This page follows a heavy-chain/light-chain antibody Fv against the TonB C-terminal domain-containing protein from Sphaerotilaceae. TonB proteins help to power transport across the outer membrane of Gram-negative bacteria. Structures and effects alike were computed, not measured: each effect was judged by how a structure prediction model scored the interface. Whether any of these designs binds is unknown.

Target: MFERNKGAIYALYNRALREDPSLQGKVVLELKIAPAGDVVGVRIVSSELHASELEGKLLARVRQFDFGAKDVEQMVVSWPVDFLPS

Starting design: VH: EVQLVESGGGLVQPGGSLRLSCAASGFTVSSYDMNWVRQAPGKGLEWVSYILDGSSSTYYADSVKGRFTISRDNAKNSLYLQMNSLRAEDTAVYYCARETELESYDNSSFVMAYWGQGTLVTVSS VL: DIVMTQSPLSLPVTPGEPASISCRSSQSLLFGGFMILLDWYLQKPGQSPQLLIYLASKRASGVPDRFSGSGSGTDFTLKISRVEAEDVGVYYCMQSLKLFTFGQGTRLEIK

The predicted pose of the binder on its target:
Amino acid sequence: MFERNKGAIYALYNRALREDPSLQGKVVLELKIAPAGDVVGVRIVSSELHASELEGKLLARVRQFDFGAKDVEQMVVSWPVDFLPS
Amino acid sequence: EVQLVESGGGLVQPGGSLRLSCAASGFTVSSYDMNWVRQAPGKGLEWVSYILDGSSSTYYADSVKGRFTISRDNAKNSLYLQMNSLRAEDTAVYYCARETELESYDNSSFVMAYWGQGTLVTVSS
Amino acid sequence: DIVMTQSPLSLPVTPGEPASISCRSSQSLLFGGFMILLDWYLQKPGQSPQLLIYLASKRASGVPDRFSGSGSGTDFTLKISRVEAEDVGVYYCMQSLKLFTFGQGTRLEIK
């Protein structure tokens, strides 16, 4: 589900590294996904980044994801992401 | 329509200065990462400088660091390259280039999808 | 610094035949264990550069499917399955892992 979208948020991370090369850590996102596949809610459950600008950009970008229509009710899913430069 | 138009090139002596301009239309220049890339006559492309969107963070190739300054003017929707202490090896066509839209290229913020036509700088005695 | 080396530097081709261009980086271009920060640009005669391939293998908007990119780590290839007259120009690979570095270019010509 999330592997196709990991590149999108890693591009934001790569850009943030140019301003702060020390950025790394685990972020856990929680997504609310409508039956049509669009994201109707997103929040950060936890973050080791301590980088409010990057975290805001991550939330905005994830809000734009589309997972395609599902034959199910609204989903709430957890997405743990490790931000590591290597 | 995204358009970038460079200007300000010309003939200058070694040690001289020039300021290049890049007029942007079809987008707000402060909303995108912007680049200068140069090409010496008959040679390949060389990245020169980069300014991040929404901030004042700037980056330079080692060959121009300390001599060139990238900046933007949001009121004029323009990008600039101030070039000081010019050398013969700075002779090139200078292009400005903008990153692509997030949606168009999987959020690759370092992809230069839009380029101007270039402006020629000749450093010669 | 990351050095980008292209081969060949000059590539004469017969129309309708395939073409293959190699690019090698001095360091791995793999970011985050999965994202390959290698792009290809084309500069047609008298024109500004244009984006052709990004993330090693993805075609930019409007690029015909006869163009394909591949490779990983430090070795990358651009292929044109059937060269057309409009494909003439200089092809550059570029890394974006540490600032930007272009390869020296491969001039593709019709013979």

Residues were numbered sequentially along each chain. The starting design was modelled mainly on the target's first helix, with further contacts near target R61 and the tail at P85. Heavy-chain D33 and D53 formed salt bridges with target R15, while heavy-chain L52, S55 and S57 met target E19. Heavy-chain Y59 and F110 lay against target R18. On the other side, light-chain F31 and F34 covered the greasier stretch around target Y10. This design was the first reference.

## Heavy-chain Y59->W; light-chain F31->I, K98->S

Y59 touched target R18 and hydrogen-bonded to its backbone. F31 sat among target Y10, Y13, N14, L17 and P85, and K98 only grazed R18. The variant was predicted to destabilize the complex, so the reference stayed. The model gave no trustworthy placement for the new side chains, and the blame could not be divided among the three edits.

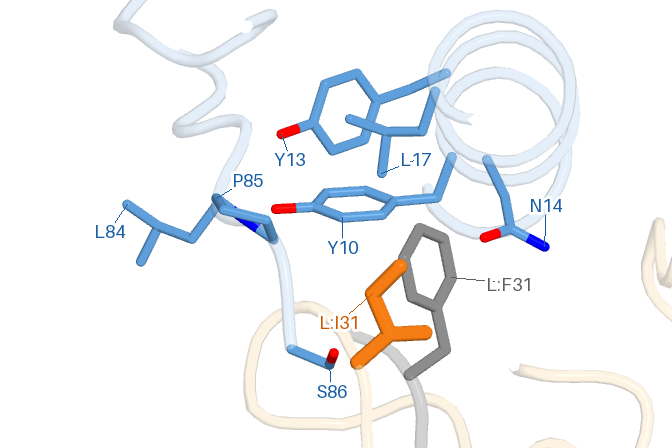
Light-chain F31->I near target Y10, Y13, N14, L17 and P85, with the old side chain gray, the new one orange and the target blue. In every panel, a dashed line is a polar contact in that particular model; a bond that most other predictions lack is treated as absent in the text.

## Light-chain G32->S, L37->S

G32 shared a backbone-to-backbone hydrogen bond with target P85, and L37 made a faint contact with N14. Together the edits were predicted to destabilize the complex, and the reference was kept. No reliable new contacts could be read. Replacing greasy L37 with a small polar residue may have contributed.

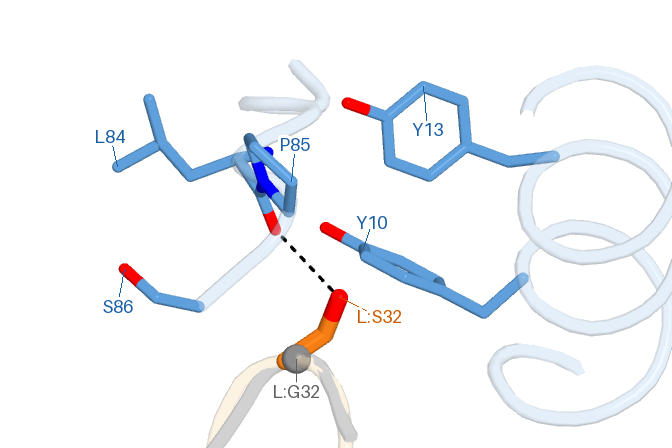
Light-chain G32->S beside target L84, P85 and S86.

## Heavy-chain D33->E, F110->D; light-chain F34->Q

D33 paired with target R15, F110 covered N14, R15 and R18, and F34 rested on K6, G7 and Y10. This variant was predicted to destabilize the complex strongly, leaving the reference unchanged. Its binding pose was uncertain. Acidic D110 might have been expected to suit the nearby arginines, but two aromatic side chains had gone at once, which probably cost more.

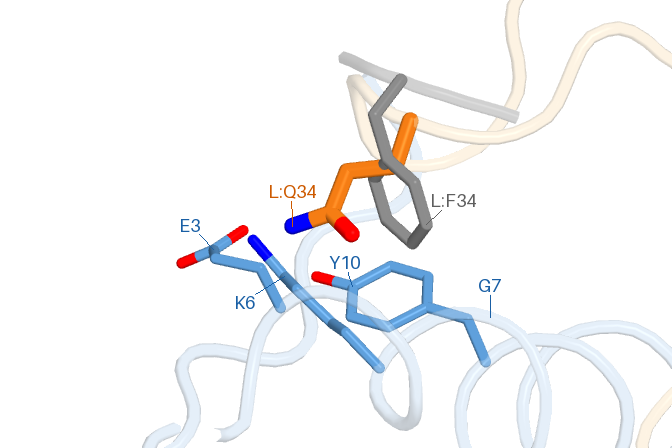
Light-chain F34->Q, laid onto the earlier design's pose, near target K6, G7 and Y10.

## Heavy-chain F110->N; light-chain G32->I, F34->I

The old residues were F110 over target N14, R15 and R18, G32 with its backbone link to P85, and F34 against K6, G7 and Y10. A strong destabilization of the complex was predicted, and the reference remained in place. With no dependable pose, the likeliest reason was again the loss of aromatic surface at 110 and 34, though I32 may have shared in it.

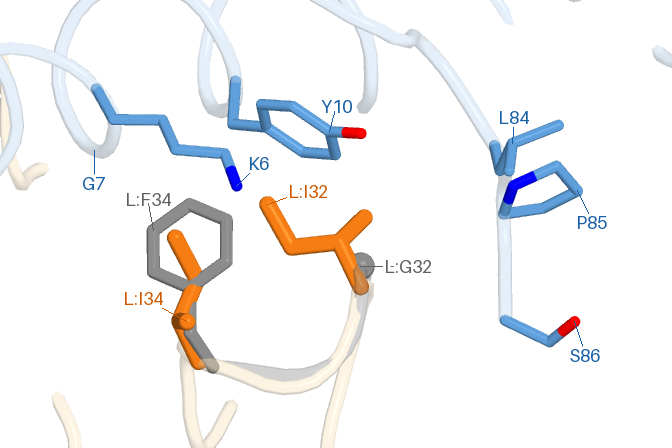
Light-chain G32->I and F34->I, laid onto the earlier design's pose, near target K6, Y10 and P85.

## Heavy-chain Y59->I; light-chain F31->W, G32->L

Y59 held the backbone of target R18, F31 filled the area around Y10, Y13, N14, L17 and P85, and G32 bonded to P85 through its backbone. The variant was predicted to destabilize the complex strongly, so it was not carried forward. The new contacts were unresolved. I59 had no polar group with which to replace the tyrosine's hydrogen bond, one plausible part of the loss.

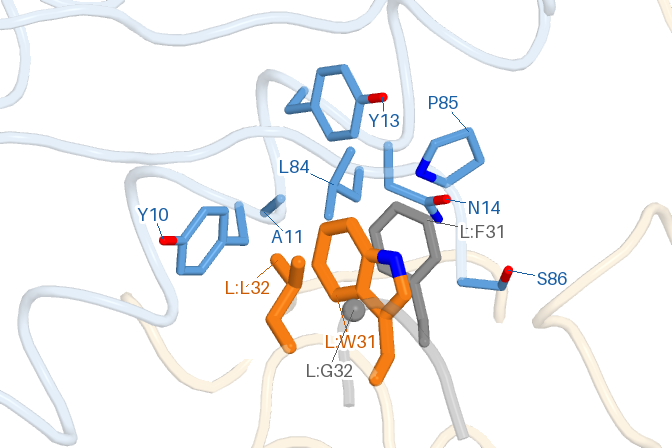
Light-chain F31->W and G32->L near target Y10, Y13, N14 and P85.

## Heavy-chain L52->H, S55->R; light-chain F34->M

L52 lay against target E19, S55 hydrogen-bonded to it, and F34 contacted K6, G7 and Y10. The set was predicted to destabilize the complex strongly, and the reference held. Basic R55 looked reasonable opposite acidic E19, but the model could not place it with confidence. M34 was greasy but not aromatic, which may have weakened the contact with Y10.

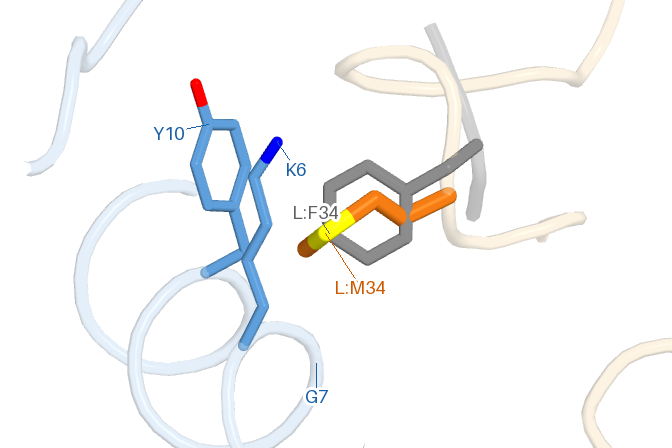
Light-chain F34->M, laid onto the earlier design's pose, near target K6, G7 and Y10.

## Heavy-chain D33->Y; light-chain L37->I

D33 formed a salt bridge with target R15, and L37 brushed N14. The variant was predicted to leave stability about the same and was not adopted. Y33 still lay against R15, and I37 kept the faint touch on N14. Heavy-chain S57 lost its hydrogen bond to E19, Y59 lost its contact with R18, and D53 came near like-charged E19. Aromatic contact with R15, alongside D53's remaining salt bridge, may have made up for the lost charge.

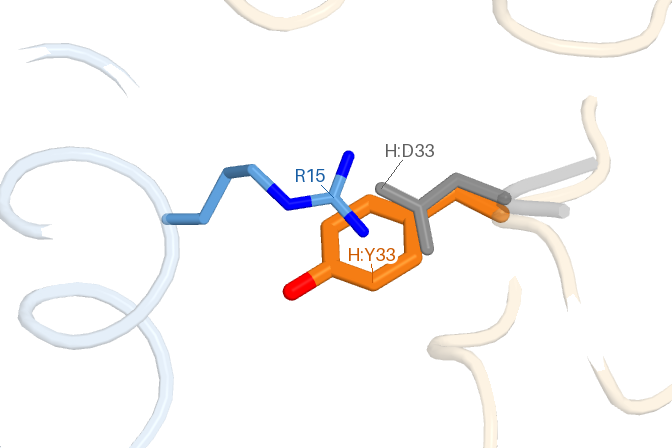
Heavy-chain D33->Y beside target R15.

## Heavy-chain D33->E; light-chain F31->K

D33 was paired with target R15, and F31 touched Y10, Y13, N14, L17 and P85. The pair of edits was predicted to destabilize the complex, and the reference stood. No clear pose emerged. E33 kept the negative charge, so K31 was the more drastic change: it put a positive charge among mostly greasy neighbors, a likely but unproven cause.

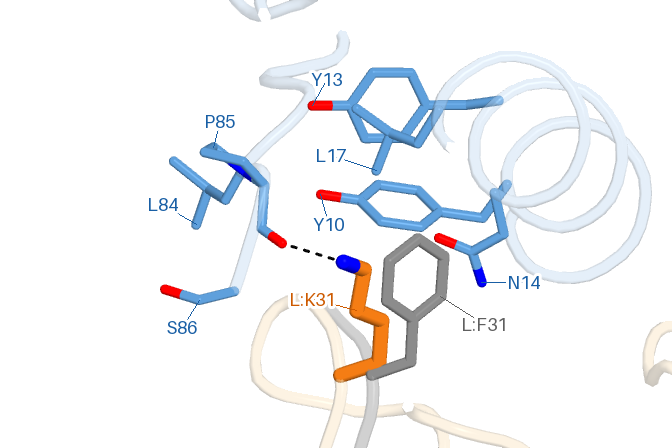
Light-chain F31->K near target Y10, Y13, N14, L17 and P85.

## Light-chain F31->W, M35->L, L37->Y

F31 occupied the area of target Y10, Y13, N14, L17 and P85, while M35 lightly touched G7 and Y10 and L37 did the same to N14. A strong destabilization was predicted, with no change to the reference. The modelled placement was too uncertain to show new contacts. Larger side chains at 31 and 37 may have crowded this loop.

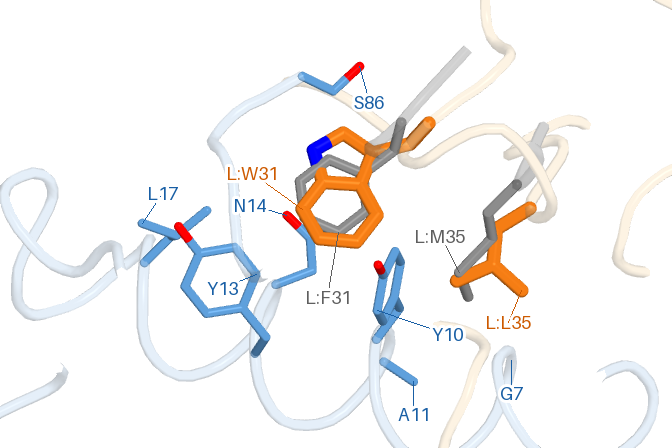
Light-chain F31->W and M35->L near target G7, Y10, Y13, N14 and L17.

## Heavy-chain D53->W, E103->N; light-chain M35->N

D53 made a salt bridge with target R15, E103 scarcely reached Q64, and M35 slightly touched G7 and Y10. The variant was predicted to destabilize the complex strongly, so the reference was retained. Its pose was unreliable. Uncharged W53 could not replace the salt bridge, which probably mattered, but the other edits were not separated from it.

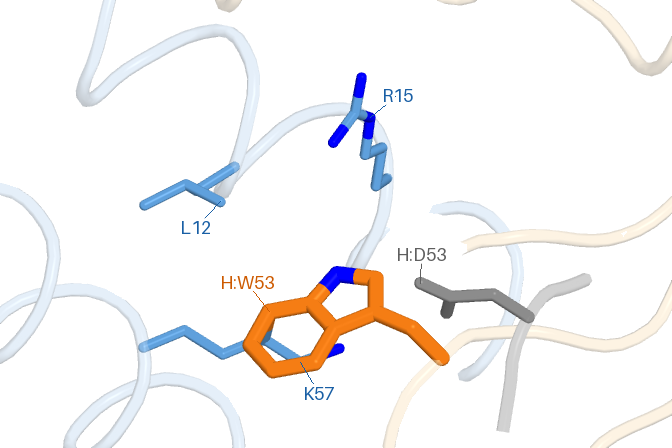
Heavy-chain D53->W near target L12, R15 and K57.

## Heavy-chain D33->K, L52->F, F110->M

D33 paired with target R15, L52 lay on E19, and F110 spanned N14, R15 and R18. This combination was predicted to destabilize the complex strongly, and the reference did not move. The model was unsure of the arrangement. K33 brought positive charge toward positive R15, a likely source of repulsion. The result said little about F52 by itself.

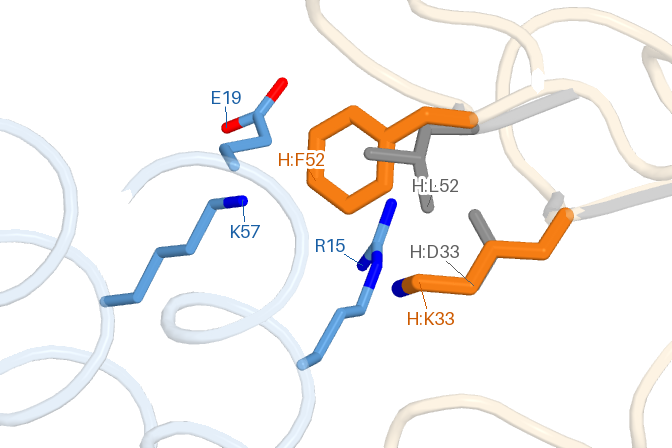
Heavy-chain L52->F and D33->K, laid onto the earlier design's pose, near target R15, E19 and K57.

## Heavy-chain S109->T; light-chain F31->I

S109 rested on target R15, and F31 touched Y10, Y13, N14, L17 and P85. Predicted stability was essentially unchanged, and the reference was kept. The binder shifted on the target: T109 just met A11, and I31 kept only Y13 and P85. Heavy-chain F110 lost N14 and R18, and light-chain G32 lost its bond to P85. New salt bridges from heavy-chain D33 to R18 and D53 to K57 may have balanced these losses.

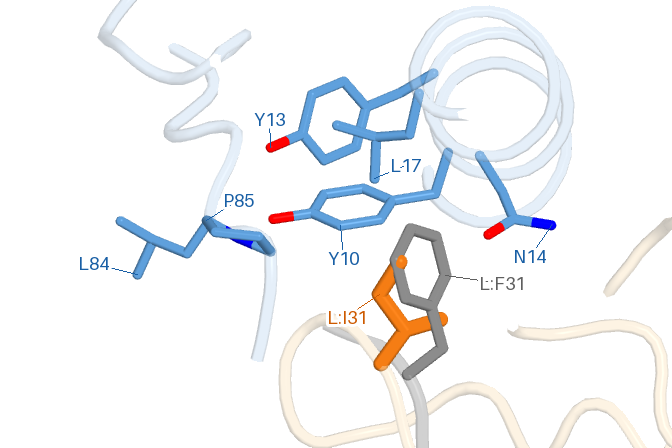
Light-chain F31->I near target Y10, Y13, N14, L17 and P85.

## Heavy-chain L52->I, D53->E; light-chain F31->Y

L52 contacted target E19, D53 bridged to R15, and F31 lay among Y10, Y13, N14, L17 and P85. The variant was predicted to destabilize the complex strongly, and the reference stayed as it was. No firm pose was available. Since every edit was chemically mild, the size of the drop was not readily explained.

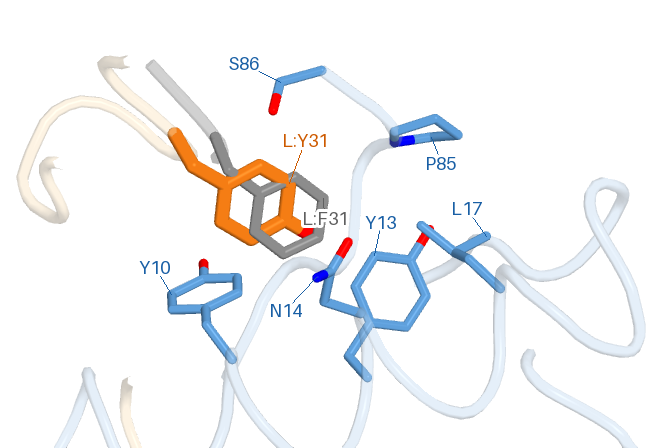
Light-chain F31->Y near target Y10, Y13, N14, L17 and P85.

## Heavy-chain L52->F, E103->R; light-chain L99->F

L52 lay on target E19, E103 had little contact beyond a touch on Q64, and L99 hydrogen-bonded to R18 through its backbone. The variant was predicted to stabilize the complex strongly and became the new reference.

F52 reached both R18 and E19, and F99 lay against R18. R103 hydrogen-bonded to Q64 and lay along R61 despite their matching charges. Heavy-chain D33 and E99 now formed salt bridges with R18, and D53 with K57. Some contacts from heavy-chain Y59, S109 and F110 were lost. The added aromatic surface and charge pairing around R18 probably helped, but credit belonged to the three edits jointly.

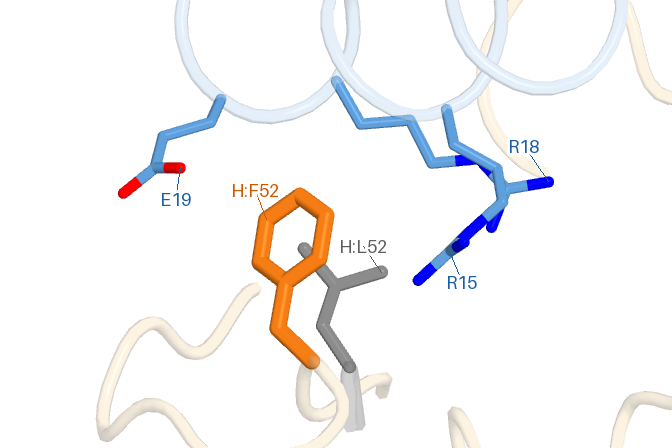
Heavy-chain L52->F near target R15, R18 and E19.

## Light-chain F34->L, S96->F

F34 covered target K6, G7 and Y10, and S96 now hydrogen-bonded to N14 through its backbone. The edits were predicted to destabilize the complex strongly, so the reference was unchanged. L34 kept only K6, while F96 lost the hydrogen bond and merely skimmed N14 and R18. The G32 bond to P85 also vanished, although light-chain L37 gained contact with N14. Lost aromatic contact with Y10 was a likely contributor.

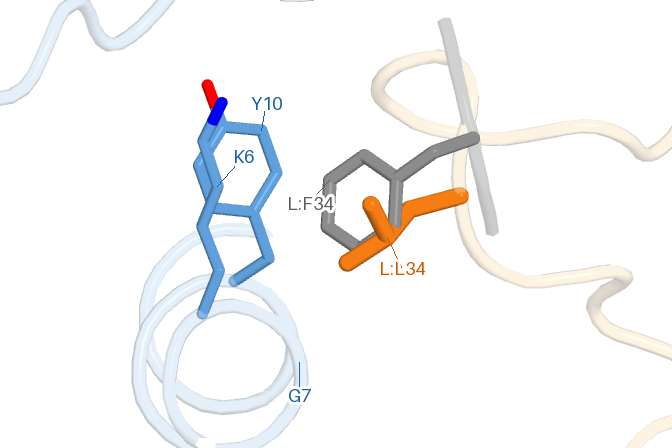
Light-chain F34->L near target K6, G7 and Y10.

## Light-chain F31->L, S96->D

F31 touched target Y10, Y13, N14, L17 and P85, and S96 held N14 by a backbone hydrogen bond. The variant was predicted to make no real difference to stability and was not carried forward. L31 reached all the same residues. D96 kept the backbone bond and added a salt bridge with R18, but heavy-chain D53 lost its salt bridge with K57. Trading one charge pair for another may explain the even result.

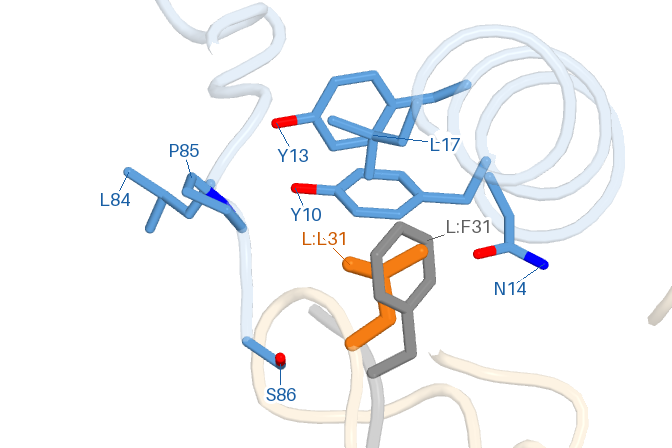
Light-chain F31->L near target Y10, Y13, N14, L17 and P85.

## Heavy-chain S109->F; light-chain G32->Q

S109 had only a slight contact with target A11, and G32 was linked to P85 backbone to backbone. The variant was predicted to stabilize the complex plainly and became the new reference. F109 lay against A11 and N14. Q32 touched Y10, Y13 and L84, and its side chain hydrogen-bonded to the backbone of L84. These contacts outnumbered the losses, among them light-chain F31's touch on P85. Greater reach at both positions was the likely reason, though the edits were not tested apart.

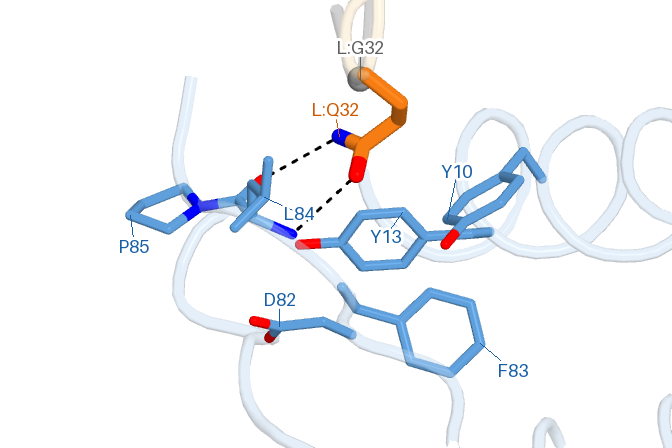
Light-chain G32->Q near target Y10, Y13, L84 and P85.

## Heavy-chain S57->I, E99->D

S57 touched target E19 and hydrogen-bonded to it, and E99 formed a salt bridge with R18. The variant was predicted to destabilize the complex strongly, leaving the reference in place. I57 still met E19 but could not hydrogen-bond through its side chain. D99, a shorter acid, lost R18 and came only slightly near R15. Light-chain S96 also lost its bond to N14. The missing polar and charged contacts fit the drop.

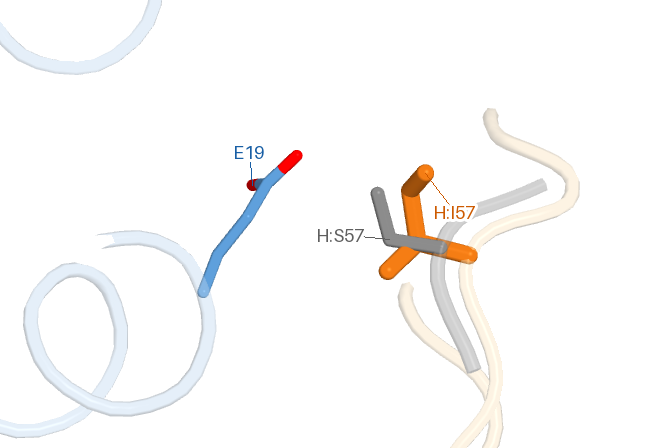
Heavy-chain S57->I beside target E19.

## The overall best design

The best design was the reference set by heavy-chain S109->F with light-chain G32->Q. It also carried heavy-chain L52->F and E103->R and light-chain L99->F, and was predicted to be far more stable in complex than the start.

Final design: VH: EVQLVESGGGLVQPGGSLRLSCAASGFTVSSYDMNWVRQAPGKGLEWVSYIFDGSSSTYYADSVKGRFTISRDNAKNSLYLQMNSLRAEDTAVYYCARETELRSYDNSFFVMAYWGQGTLVTVSS VL: DIVMTQSPLSLPVTPGEPASISCRSSQSLLFQGFMILLDWYLQKPGQSPQLLIYLASKRASGVPDRFSGSGSGTDFTLKISRVEAEDVGVYYCMQSLKFFTFGQGTRLEIK

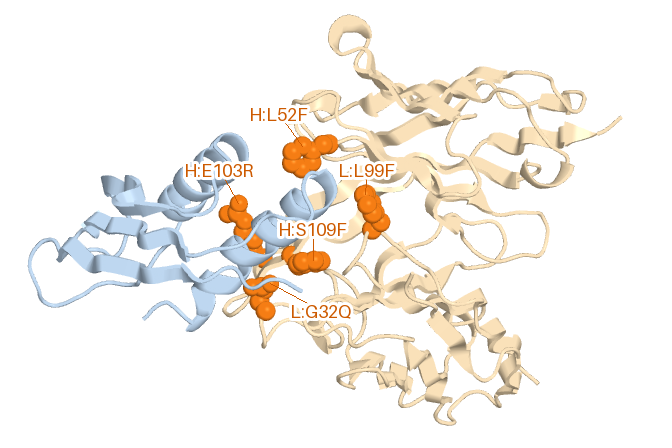
The whole final complex, with the target pale blue, the binder pale orange and the side chains that differ from the start as orange spheres.

## What this target wants from a binder

The predictions favored acids facing the target's basic patch: heavy-chain D33 and D53 near R15, with R18 and K57 close by, and E99 at R18. Y33 was tolerated once, but K33 and W53 appeared only in losing sets.

Aromatic residues were favored at heavy-chain 52, 109 and 110 and light-chain 34 and 99. Every replacement of F110 or F34 came in a strongly destabilized variant, always with other edits. F52 also appeared in one losing set, so its benefit may depend on its partners.

At light-chain 31, F was kept. I and L were sometimes neutral, while K, W and Y came only with losses. At light-chain 32, Q did well where S, I and L did not, which favored a long polar side chain able to reach L84. Heavy-chain S57 suited E19, and R103 suited Q64.

The predictions advised against giving up acids near R15 and R18, or aromatic cover near Y10. Because edits always came in groups, each preference remains provisional.